Nanobody substitutions against a bacterial Roadblock/LAMTOR2 domain-containing protein

Target sequence: MYDEVHEILYELDRSKGVLGSLVVSEDGMLIASDLKVDMDEEVVAALGATIVRRFREALSRIGGDPFIEGFIEASGGNLLFSQAGPNVLIVLTERGINIGFARLKIEEARRKIEEVLK

Starting nanobody, numbered sequentially along the chain: DVQLVESGGGLVQPGGSLRLSCAYSGSITRVRAMDWYRQAPGKERELVAGIRTYGSKFADSTNYADSVKGRFTISRDSAKNTVYLQMNSLKPEDTAVYYCNADAYVSTEEEEYWGQGTQVTVSS

In silico complex, binder last:
């Protein structure tokens, strides 16, 4: 039987310009990954969890609601974060992709992941 | 340039065994998924078995068509760039051309590849 969460990542990662994706728990535990690039999955997961924790801390200081999503654009590509229940979907993309289309595909994957990991 | 080459087919008596191999080569950076399909004369090509690779920290996952569960085993040897189909307790209805199929990344593009097929004939 195939792993459902990994299969959702595979579908998401078929989108042009997506370099890979991961699902990480709040404490940085790697739940699933599909990286097209040569990067250490656990290192990316730990860094992503740290970034999301910092987002949450910043939002708390300004009276913000729970973290929903985040976006980081850098010269080497983009990093997108989306809350999926207690977990976070992290997506790496090339620079210059259609961000609107990417966010639609990410939302589809987020909903499926939240359903599977209920 | 990517190639999938099947081998190991042949003629075998009912109850016998065969091991098919699918070797892949070329500009593949990663193989994500490999499947074995088969097609008997006058029938549609059907999925037989599949294997998925889920990164370095997760075990491979496998799936089988109901008609072959318990008789066929899919496995891989990544060092040899090869996927195997061990076929035991073969029946006449297993007679078909067997094809391997791969979803693989070439750079960051995902593409699907097919082998040419290998004939398996189960007959007394």
């Amino acid at each position: 039987m195939y792993d459902e969460v990994h299969e959702i990542l595979y579908e998401l990662d078929r989108s042009k310009g997506v370099l890979g994706s991961l699902v990480v728990s709040e404490d940085g535990m790697l739940i699933a990954s599909d990286l097209k690039v040569d990067m250490d999955e656990e290192v990316v997961a730990a860094l992503g969890a740290t970034i999301v924790r910092r987002f949450r801390e910043a939002l708390s200081r300004i009276g913000g609601d729970p973290f929903i999503e985040g976006f980081i654009e850098a010269s080497g590509g983009n990093l997108l974060f989306s809350q999926a229940g207690p977990n976070v979907l992290i997506v790496l993309t090339e620079r210059g992709i259609n961000i609107g289309f990417a966010r639609l595909k990410i939302e589809e994957a987020r909903r499926k992941i939240e359903e599977v990991l209920k | 340039d990517v190639q999938l080459v099947e081998s190991g087919g042949g003629l075998v008596q009912p109850g016998g065994s065969l091991r098919l191999s699918c070797a892949y080569s070329g500009s593949i950076t990663r193989v994500r998924a490999m499947d074995w399909y088969r097609q008997a004369p006058g029938k549609e090509r059907e999925l037989v078995a599949g294997i998925r690779t889920y990164g370095s920290k997760f075990a491979d996952s496998t799936n089988y068509a109901d008609s072959v569960k318990g008789r066929f085993t899919i496995s891989r040897d990544s060092a040899k760039n090869t996927v195997y189909l061990q076929m035991n307790s073969l029946k006449p209805e297993d007679t078909a051309v067997y094809y391997c199929n791969a979803d693989a990344y070439v750079s960051t593009e995902e593409e699907e590849y097919w082998g040419q097929g290998t004939q398996v004939t189960v007959s007394s």

All structures and outcomes here come from computed predictions, and no affinity has been measured.

What does p.Arg32Tyr/p.Phe58Gln do to the starting nanobody? Its CDR1 Arg32 rests on target Tyr10, near the like-charged Arg14, while CDR2 Phe58 lies against target His6, Leu30, Ile31 and Ala32.

Result: The variant ranks worse, and no reliable binding arrangement emerges. Polar glutamine may suit that largely nonpolar patch poorly, but either substitution could be responsible.

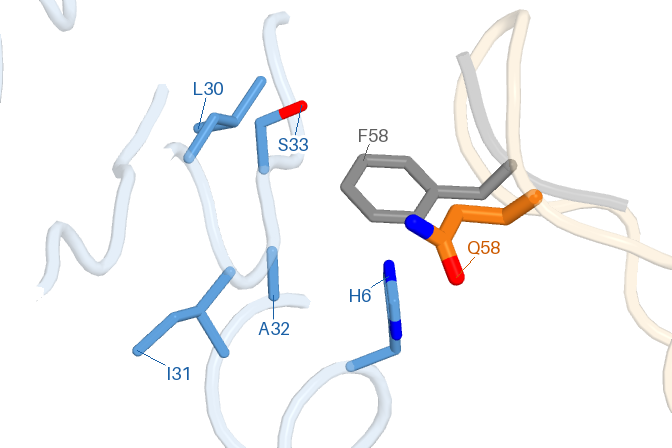
Position 58 in p.Phe58Gln beside target His6 and Leu30 to Ser33, with the old side chain gray, the new one orange and the target blue. Only one of the repeated predictions is pictured each time, with dashes for its possible hydrogen bonds; the discussion ignores those that don't recur across predictions.

How does p.Arg30Ala/p.Tyr54Ala fare? CDR1 Arg30 forms a salt bridge with target Asp34. CDR2 Tyr54 contacts target Asp3, His6 and Tyr10, and hydrogen-bonds to Glu7 and the Asp3 backbone.

Result: It scores far below the start, with no dependable placement on the target. Alanine can supply neither charge nor ring, though the two losses cannot be weighed separately.

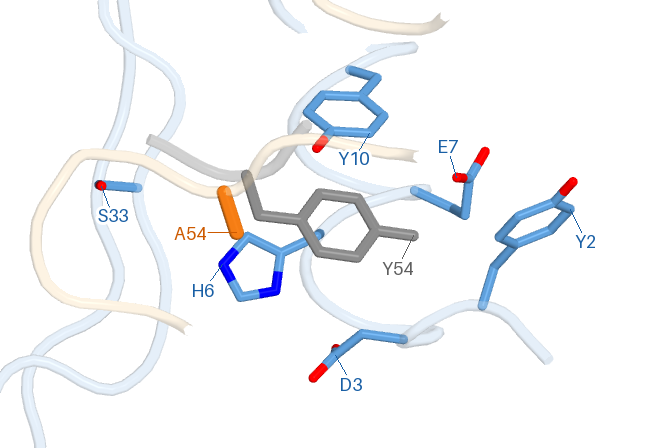
The p.Tyr54Ala site with target Tyr2, Asp3, His6, Glu7, Tyr10 and Ser33.

What about p.Ser107Gly, where the CDR3 serine only grazes target Lys36?

Result: The substitution is predicted to be harmless but offers no gain, so the start remains the current lead. Glycine also just brushes Lys36, and nanobody Ser56 gains a hydrogen bond to target Glu41. The Ser107 side chain seems to contribute little.

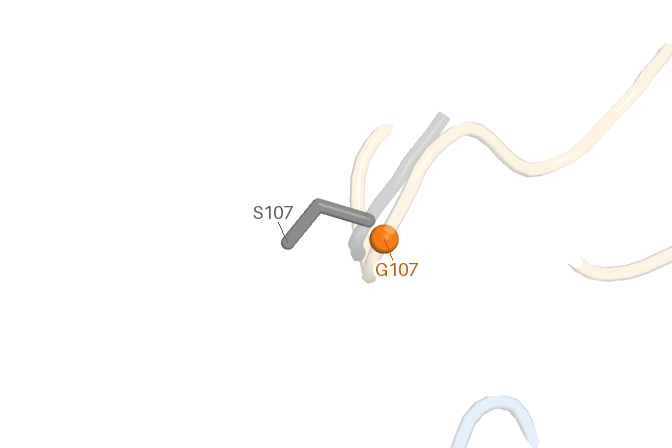
The p.Ser107Gly site, with no target residue near enough to draw.

What follows from p.Ser56Pro/p.Glu110Asp? CDR2 Ser56 hardly reaches target Glu41, while CDR3 Glu110 lies against target Arg14 and forms a salt bridge with it.

Result: The pair ranks better and becomes the current lead. Pro56 settles against Glu41, and Asp110 keeps the salt bridge while contacting and hydrogen-bonding to target Tyr10. Proline may stiffen the loop and the shorter acid may fit more snugly, but neither can be credited alone.

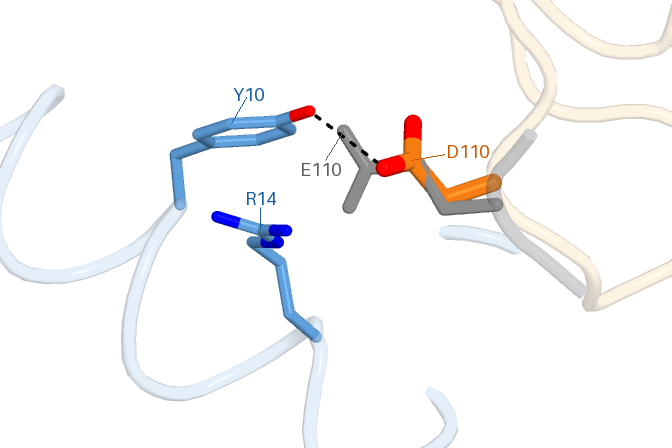
The p.Glu110Asp site with target Tyr10 and Arg14.

How does p.Phe58Leu compare, with leucine replacing the ring that covers target His6, Leu30, Ile31 and Ala32?

Result: It scores below the current lead. Leu58 reaches only Leu30 and Ala32, and nanobody Tyr54 loses its hydrogen bond to target Glu7. New contacts with target Leu35 and Val37 do not compensate. The patch probably needs a broad, flat side chain as well as a hydrophobic one.

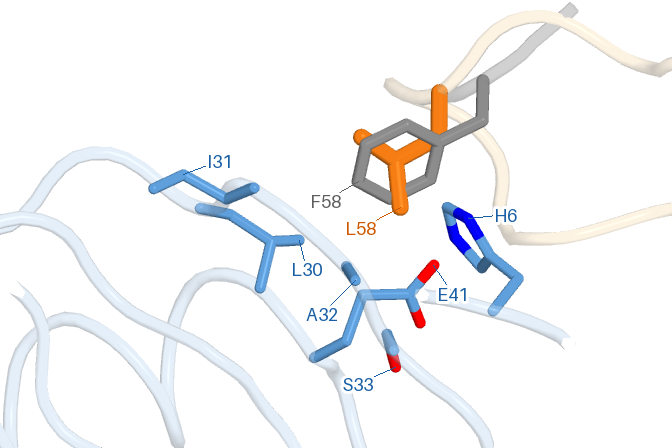
The p.Phe58Leu site with target His6, Leu30 to Ser33 and Glu41.

What happens with p.Arg32Lys/p.Phe58Lys? In the current lead, Arg32 pairs with target Glu7 and rests on Tyr10, and Phe58 covers its usual patch.

Result: The combination is predicted to be very harmful. Lys32 stays on Tyr10 but gives up Glu7 and sits near the positive target Arg14. Lys58 keeps target His6 and forms a salt bridge with Asp3, leaving Leu30 to Ala32. Both changes plausibly cost something.

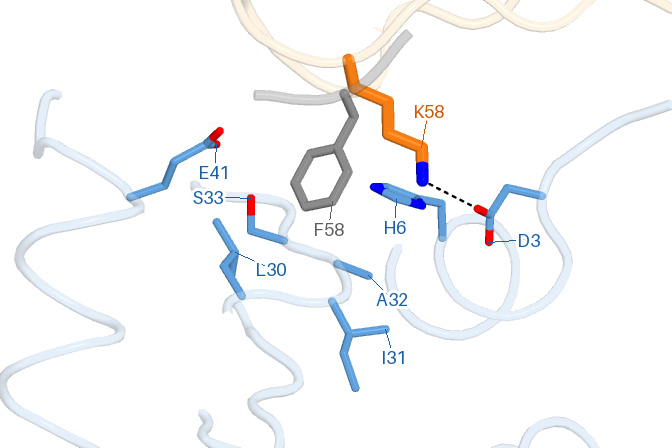
The p.Phe58Lys site with target Asp3, His6, Leu30 to Ser33 and Glu41.

What is the effect of p.Lys57Ser? This CDR2 lysine lies along target Glu42 and makes a salt bridge with it.

Result: The variant scores above the current lead and replaces it. Ser57 nestles against target Glu41 and hydrogen-bonds to both Glu41 and Glu42, its backbone also bonding to Glu41. Nanobody Asp103 gains a hydrogen bond to target Tyr10. Short-range hydrogen bonds may serve this acidic spot better than a salt bridge from a long, flexible side chain.

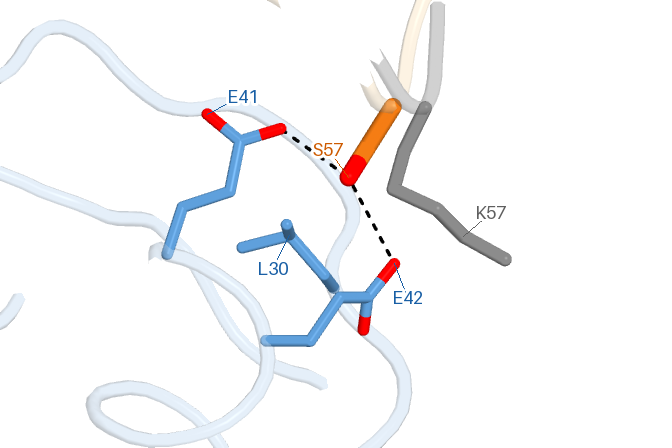
The p.Lys57Ser site with target Leu30, Glu41 and Glu42.

Where does p.Tyr54His rank? Tyr54 currently contacts target Asp3 and His6, with hydrogen bonds to Glu7 and the Asp3 backbone.

Result: It ranks worse. His54 retains only the His6 contact, and the salt bridge from nanobody Arg32 to target Glu7 disappears too. Histidine is probably too short to reproduce tyrosine's hydrogen bonds.

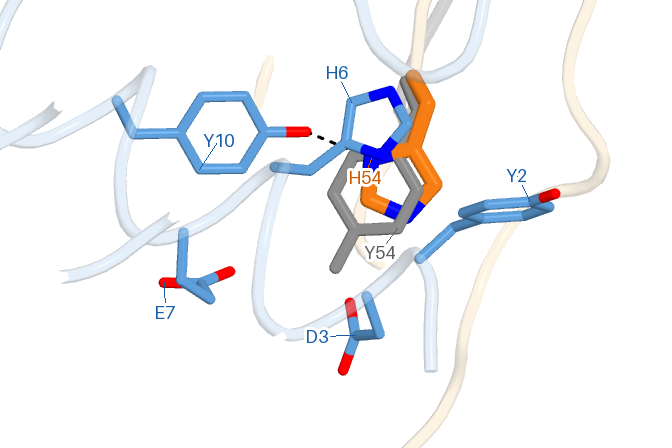
The p.Tyr54His site with target Tyr2, Asp3, His6, Glu7 and Tyr10.

And p.Phe58Tyr, which adds a hydroxyl to the ring lying on target His6 and Leu30 to Ala32?

Result: This variant falls far below the current lead. Tyr58 keeps His6 and hydrogen-bonds to the Ile31 backbone, but the nonpolar packing on Leu30 to Ala32 is gone, and nanobody Ser57 no longer rests on target Glu41. Accommodating the hydroxyl may pull the ring out of place.

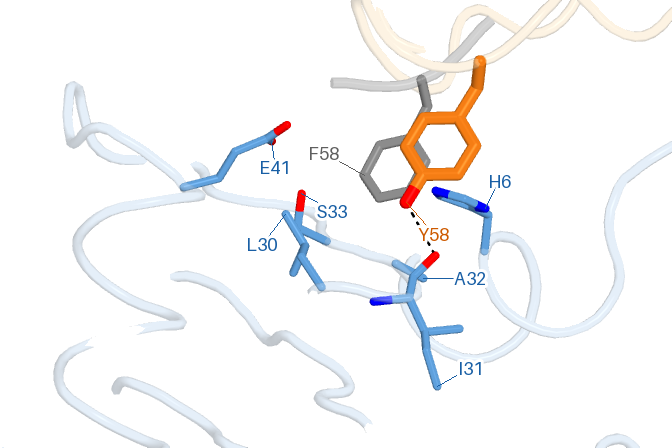
The p.Phe58Tyr site with target His6, Leu30 to Ser33 and Glu41.

What does p.Tyr105Leu change? CDR3 Tyr105 touches target Tyr10, Asp34 and Lys36, and hydrogen-bonds to Asp34.

Result: It ranks about level, and the current lead stays. Leu105 touches only Lys36, but nanobody Arg32 switches from target Glu7 to Asp34, while nanobody Arg52 and Asp103 pair with target Glu7 and Arg14, respectively. These shifts may offset the loss, and the ring appears dispensable.

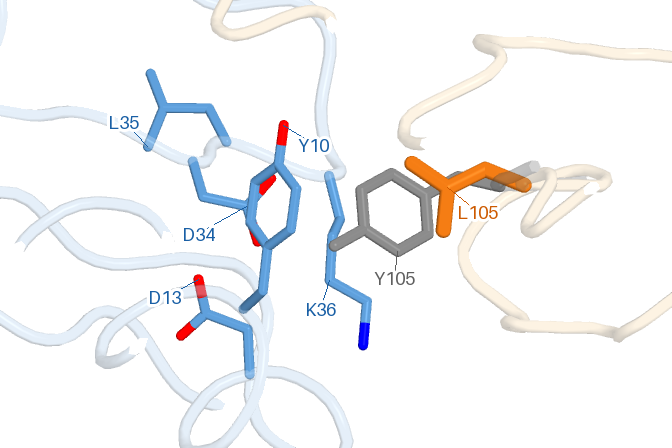
The p.Tyr105Leu site with target Tyr10, Asp13 and Asp34 to Lys36.

What comes of p.Thr53Leu, at a CDR2 position with no consistent target contact in the current lead?

Result: It is predicted to be helpful and is carried forward. Leu53 only skims target Tyr10, which hardly explains the gain. Elsewhere, nanobody Arg30 hydrogen-bonds to the target Leu35 backbone, nanobody Tyr105 meets Leu35, and nanobody Asp110 pairs with target Lys36, so the effect may be indirect.

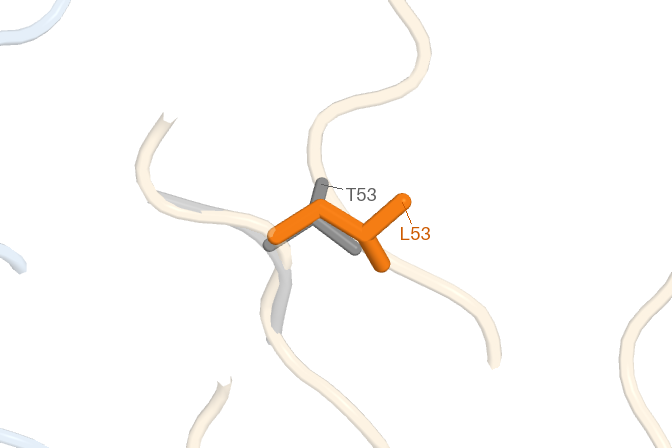
The p.Thr53Leu site, with no target residue close enough to show.

How does p.Arg52Gly/p.Thr108Ser turn out? CDR2 Arg52 lies against target Tyr2 and hydrogen-bonds to it, and CDR3 Thr108 rests on target Leu19.

Result: The pair ranks much worse. Gly52 makes no lasting contact, Ser108 merely brushes target Leu19, Lys36 and Val37, and nanobody Asp110 loses its salt bridge to Lys36. Both substitutions remove packing surface, so the cost may be shared.

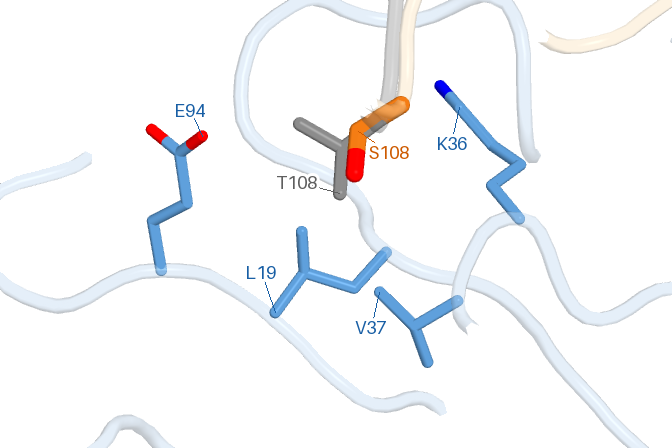
The p.Thr108Ser site with target Leu19, Lys36, Val37 and Glu94.

What about p.Arg52Ile, a single substitution of that arginine on target Tyr2?

Result: It is predicted to be harmful. Ile52 leaves Tyr2 and scarcely reaches target Glu7. Nanobody Tyr54 loses its bond to the target Asp3 backbone, and framework Ser61 and Thr62 let go of target Tyr2 and Met1. Arginine's reach and hydrogen bonding seem to help secure the target's N-terminus.

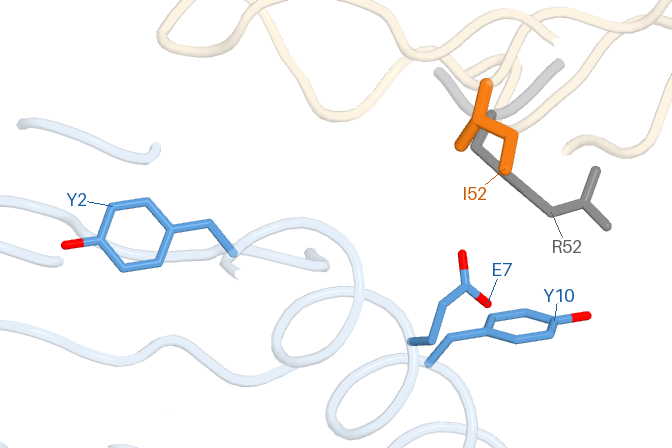
The p.Arg52Ile site with target Tyr2, Glu7 and Tyr10.

How does p.Phe58Lys fare on its own? Phe58 now spans target His6 and Leu30 to Ser33.

Result: It scores below the current lead. Lys58 keeps His6 and again pairs with target Asp3, abandoning Leu30 to Ser33. Nanobody Ser57 shifts toward target His6 and Leu30, losing its hydrogen bonds to Glu41. A salt bridge apparently cannot replace the ring's packing.

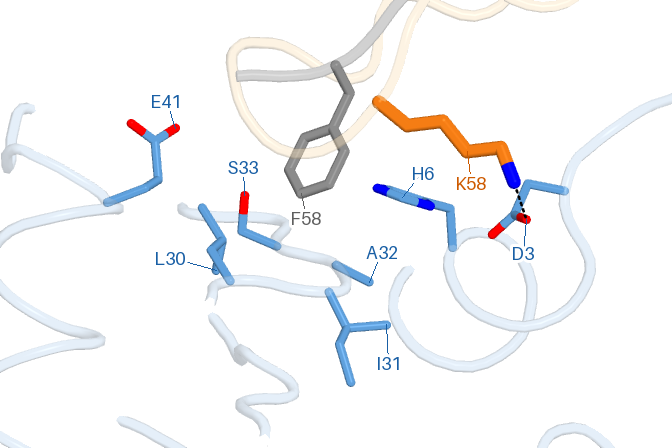
The single p.Phe58Lys substitution with target Asp3, His6, Leu30 to Ser33 and Glu41.

What happens with p.Tyr105Glu? Tyr105 now lies along target Asp34, Leu35 and Lys36, hydrogen-bonding to Asp34.

Result: The variant ranks far worse. Glu105 touches only Lys36, without a salt bridge. Leucine kept just that contact in an earlier lead at no clear cost, so the likelier problem is a negative charge near target Asp34.

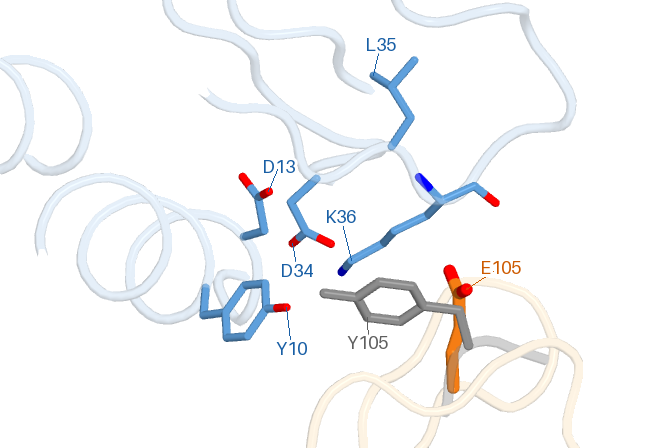
The p.Tyr105Glu site with target Tyr10, Asp13 and Asp34 to Lys36.

What does p.Arg52Lys/p.Tyr105Lys do, with lysines replacing the arginine on target Tyr2 and the tyrosine on target Asp34 to Lys36?

Result: It scores well below the current lead, and the prediction finds no trustworthy arrangement. Lys52 lacks arginine's flat hydrogen-bonding group and Lys105 could repel target Lys36, but these explanations are tentative and cannot be separated.

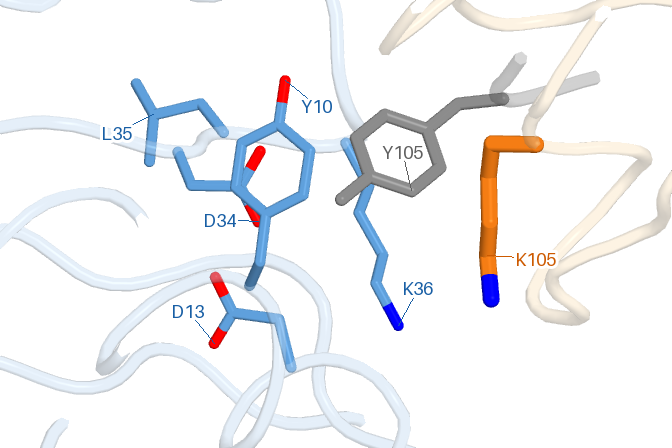
The p.Tyr105Lys site with target Tyr10, Asp13 and Asp34 to Lys36.

The best design overall carries p.Thr53Leu/p.Ser56Pro/p.Lys57Ser/p.Glu110Asp. It ranks far better than the start, and its interface is predicted with confidence.

Final nanobody: DVQLVESGGGLVQPGGSLRLSCAYSGSITRVRAMDWYRQAPGKERELVAGIRLYGPSFADSTNYADSVKGRFTISRDSAKNTVYLQMNSLKPEDTAVYYCNADAYVSTEDEEYWGQGTQVTVSS

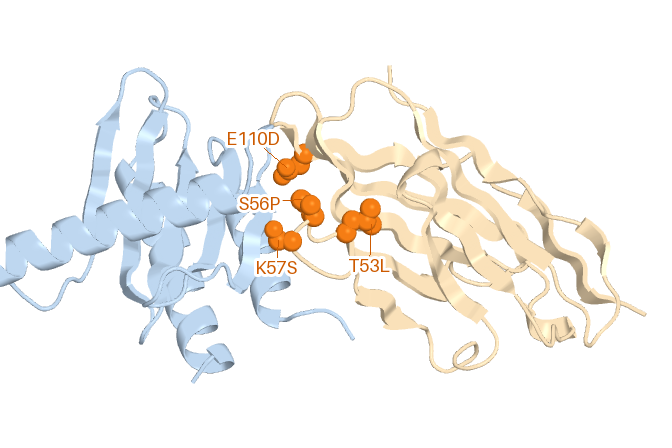
The whole final complex, with the target pale blue, the nanobody pale orange and the substituted side chains as orange spheres.

What does this target want from a binder? The predictions favor a CDR2 with Phe58 covering target His6 and Leu30 to Ser33, Tyr54 hydrogen-bonding to target Asp3 and Glu7, and Arg52 holding target Tyr2, with the framework alongside the N-terminus. They prefer small, polar Ser57 at target Glu41 and Glu42, and Leu53 for less obvious reasons. Pro56 and Asp110 are supported only as a pair. Along target Asp34 to Lys36, they favor an uncharged, hydrophobic side chain at nanobody position 105, tyrosine or leucine. Nanobody Arg30 pairs with target Asp34, Arg32 rests on target Tyr10 and Thr108 on target Leu19, though none was tested alone.

The predictions argue against a smaller, charged or hydroxyl-bearing replacement for nanobody Phe58, shorter side chains at 52 and 54, and an acid at 105.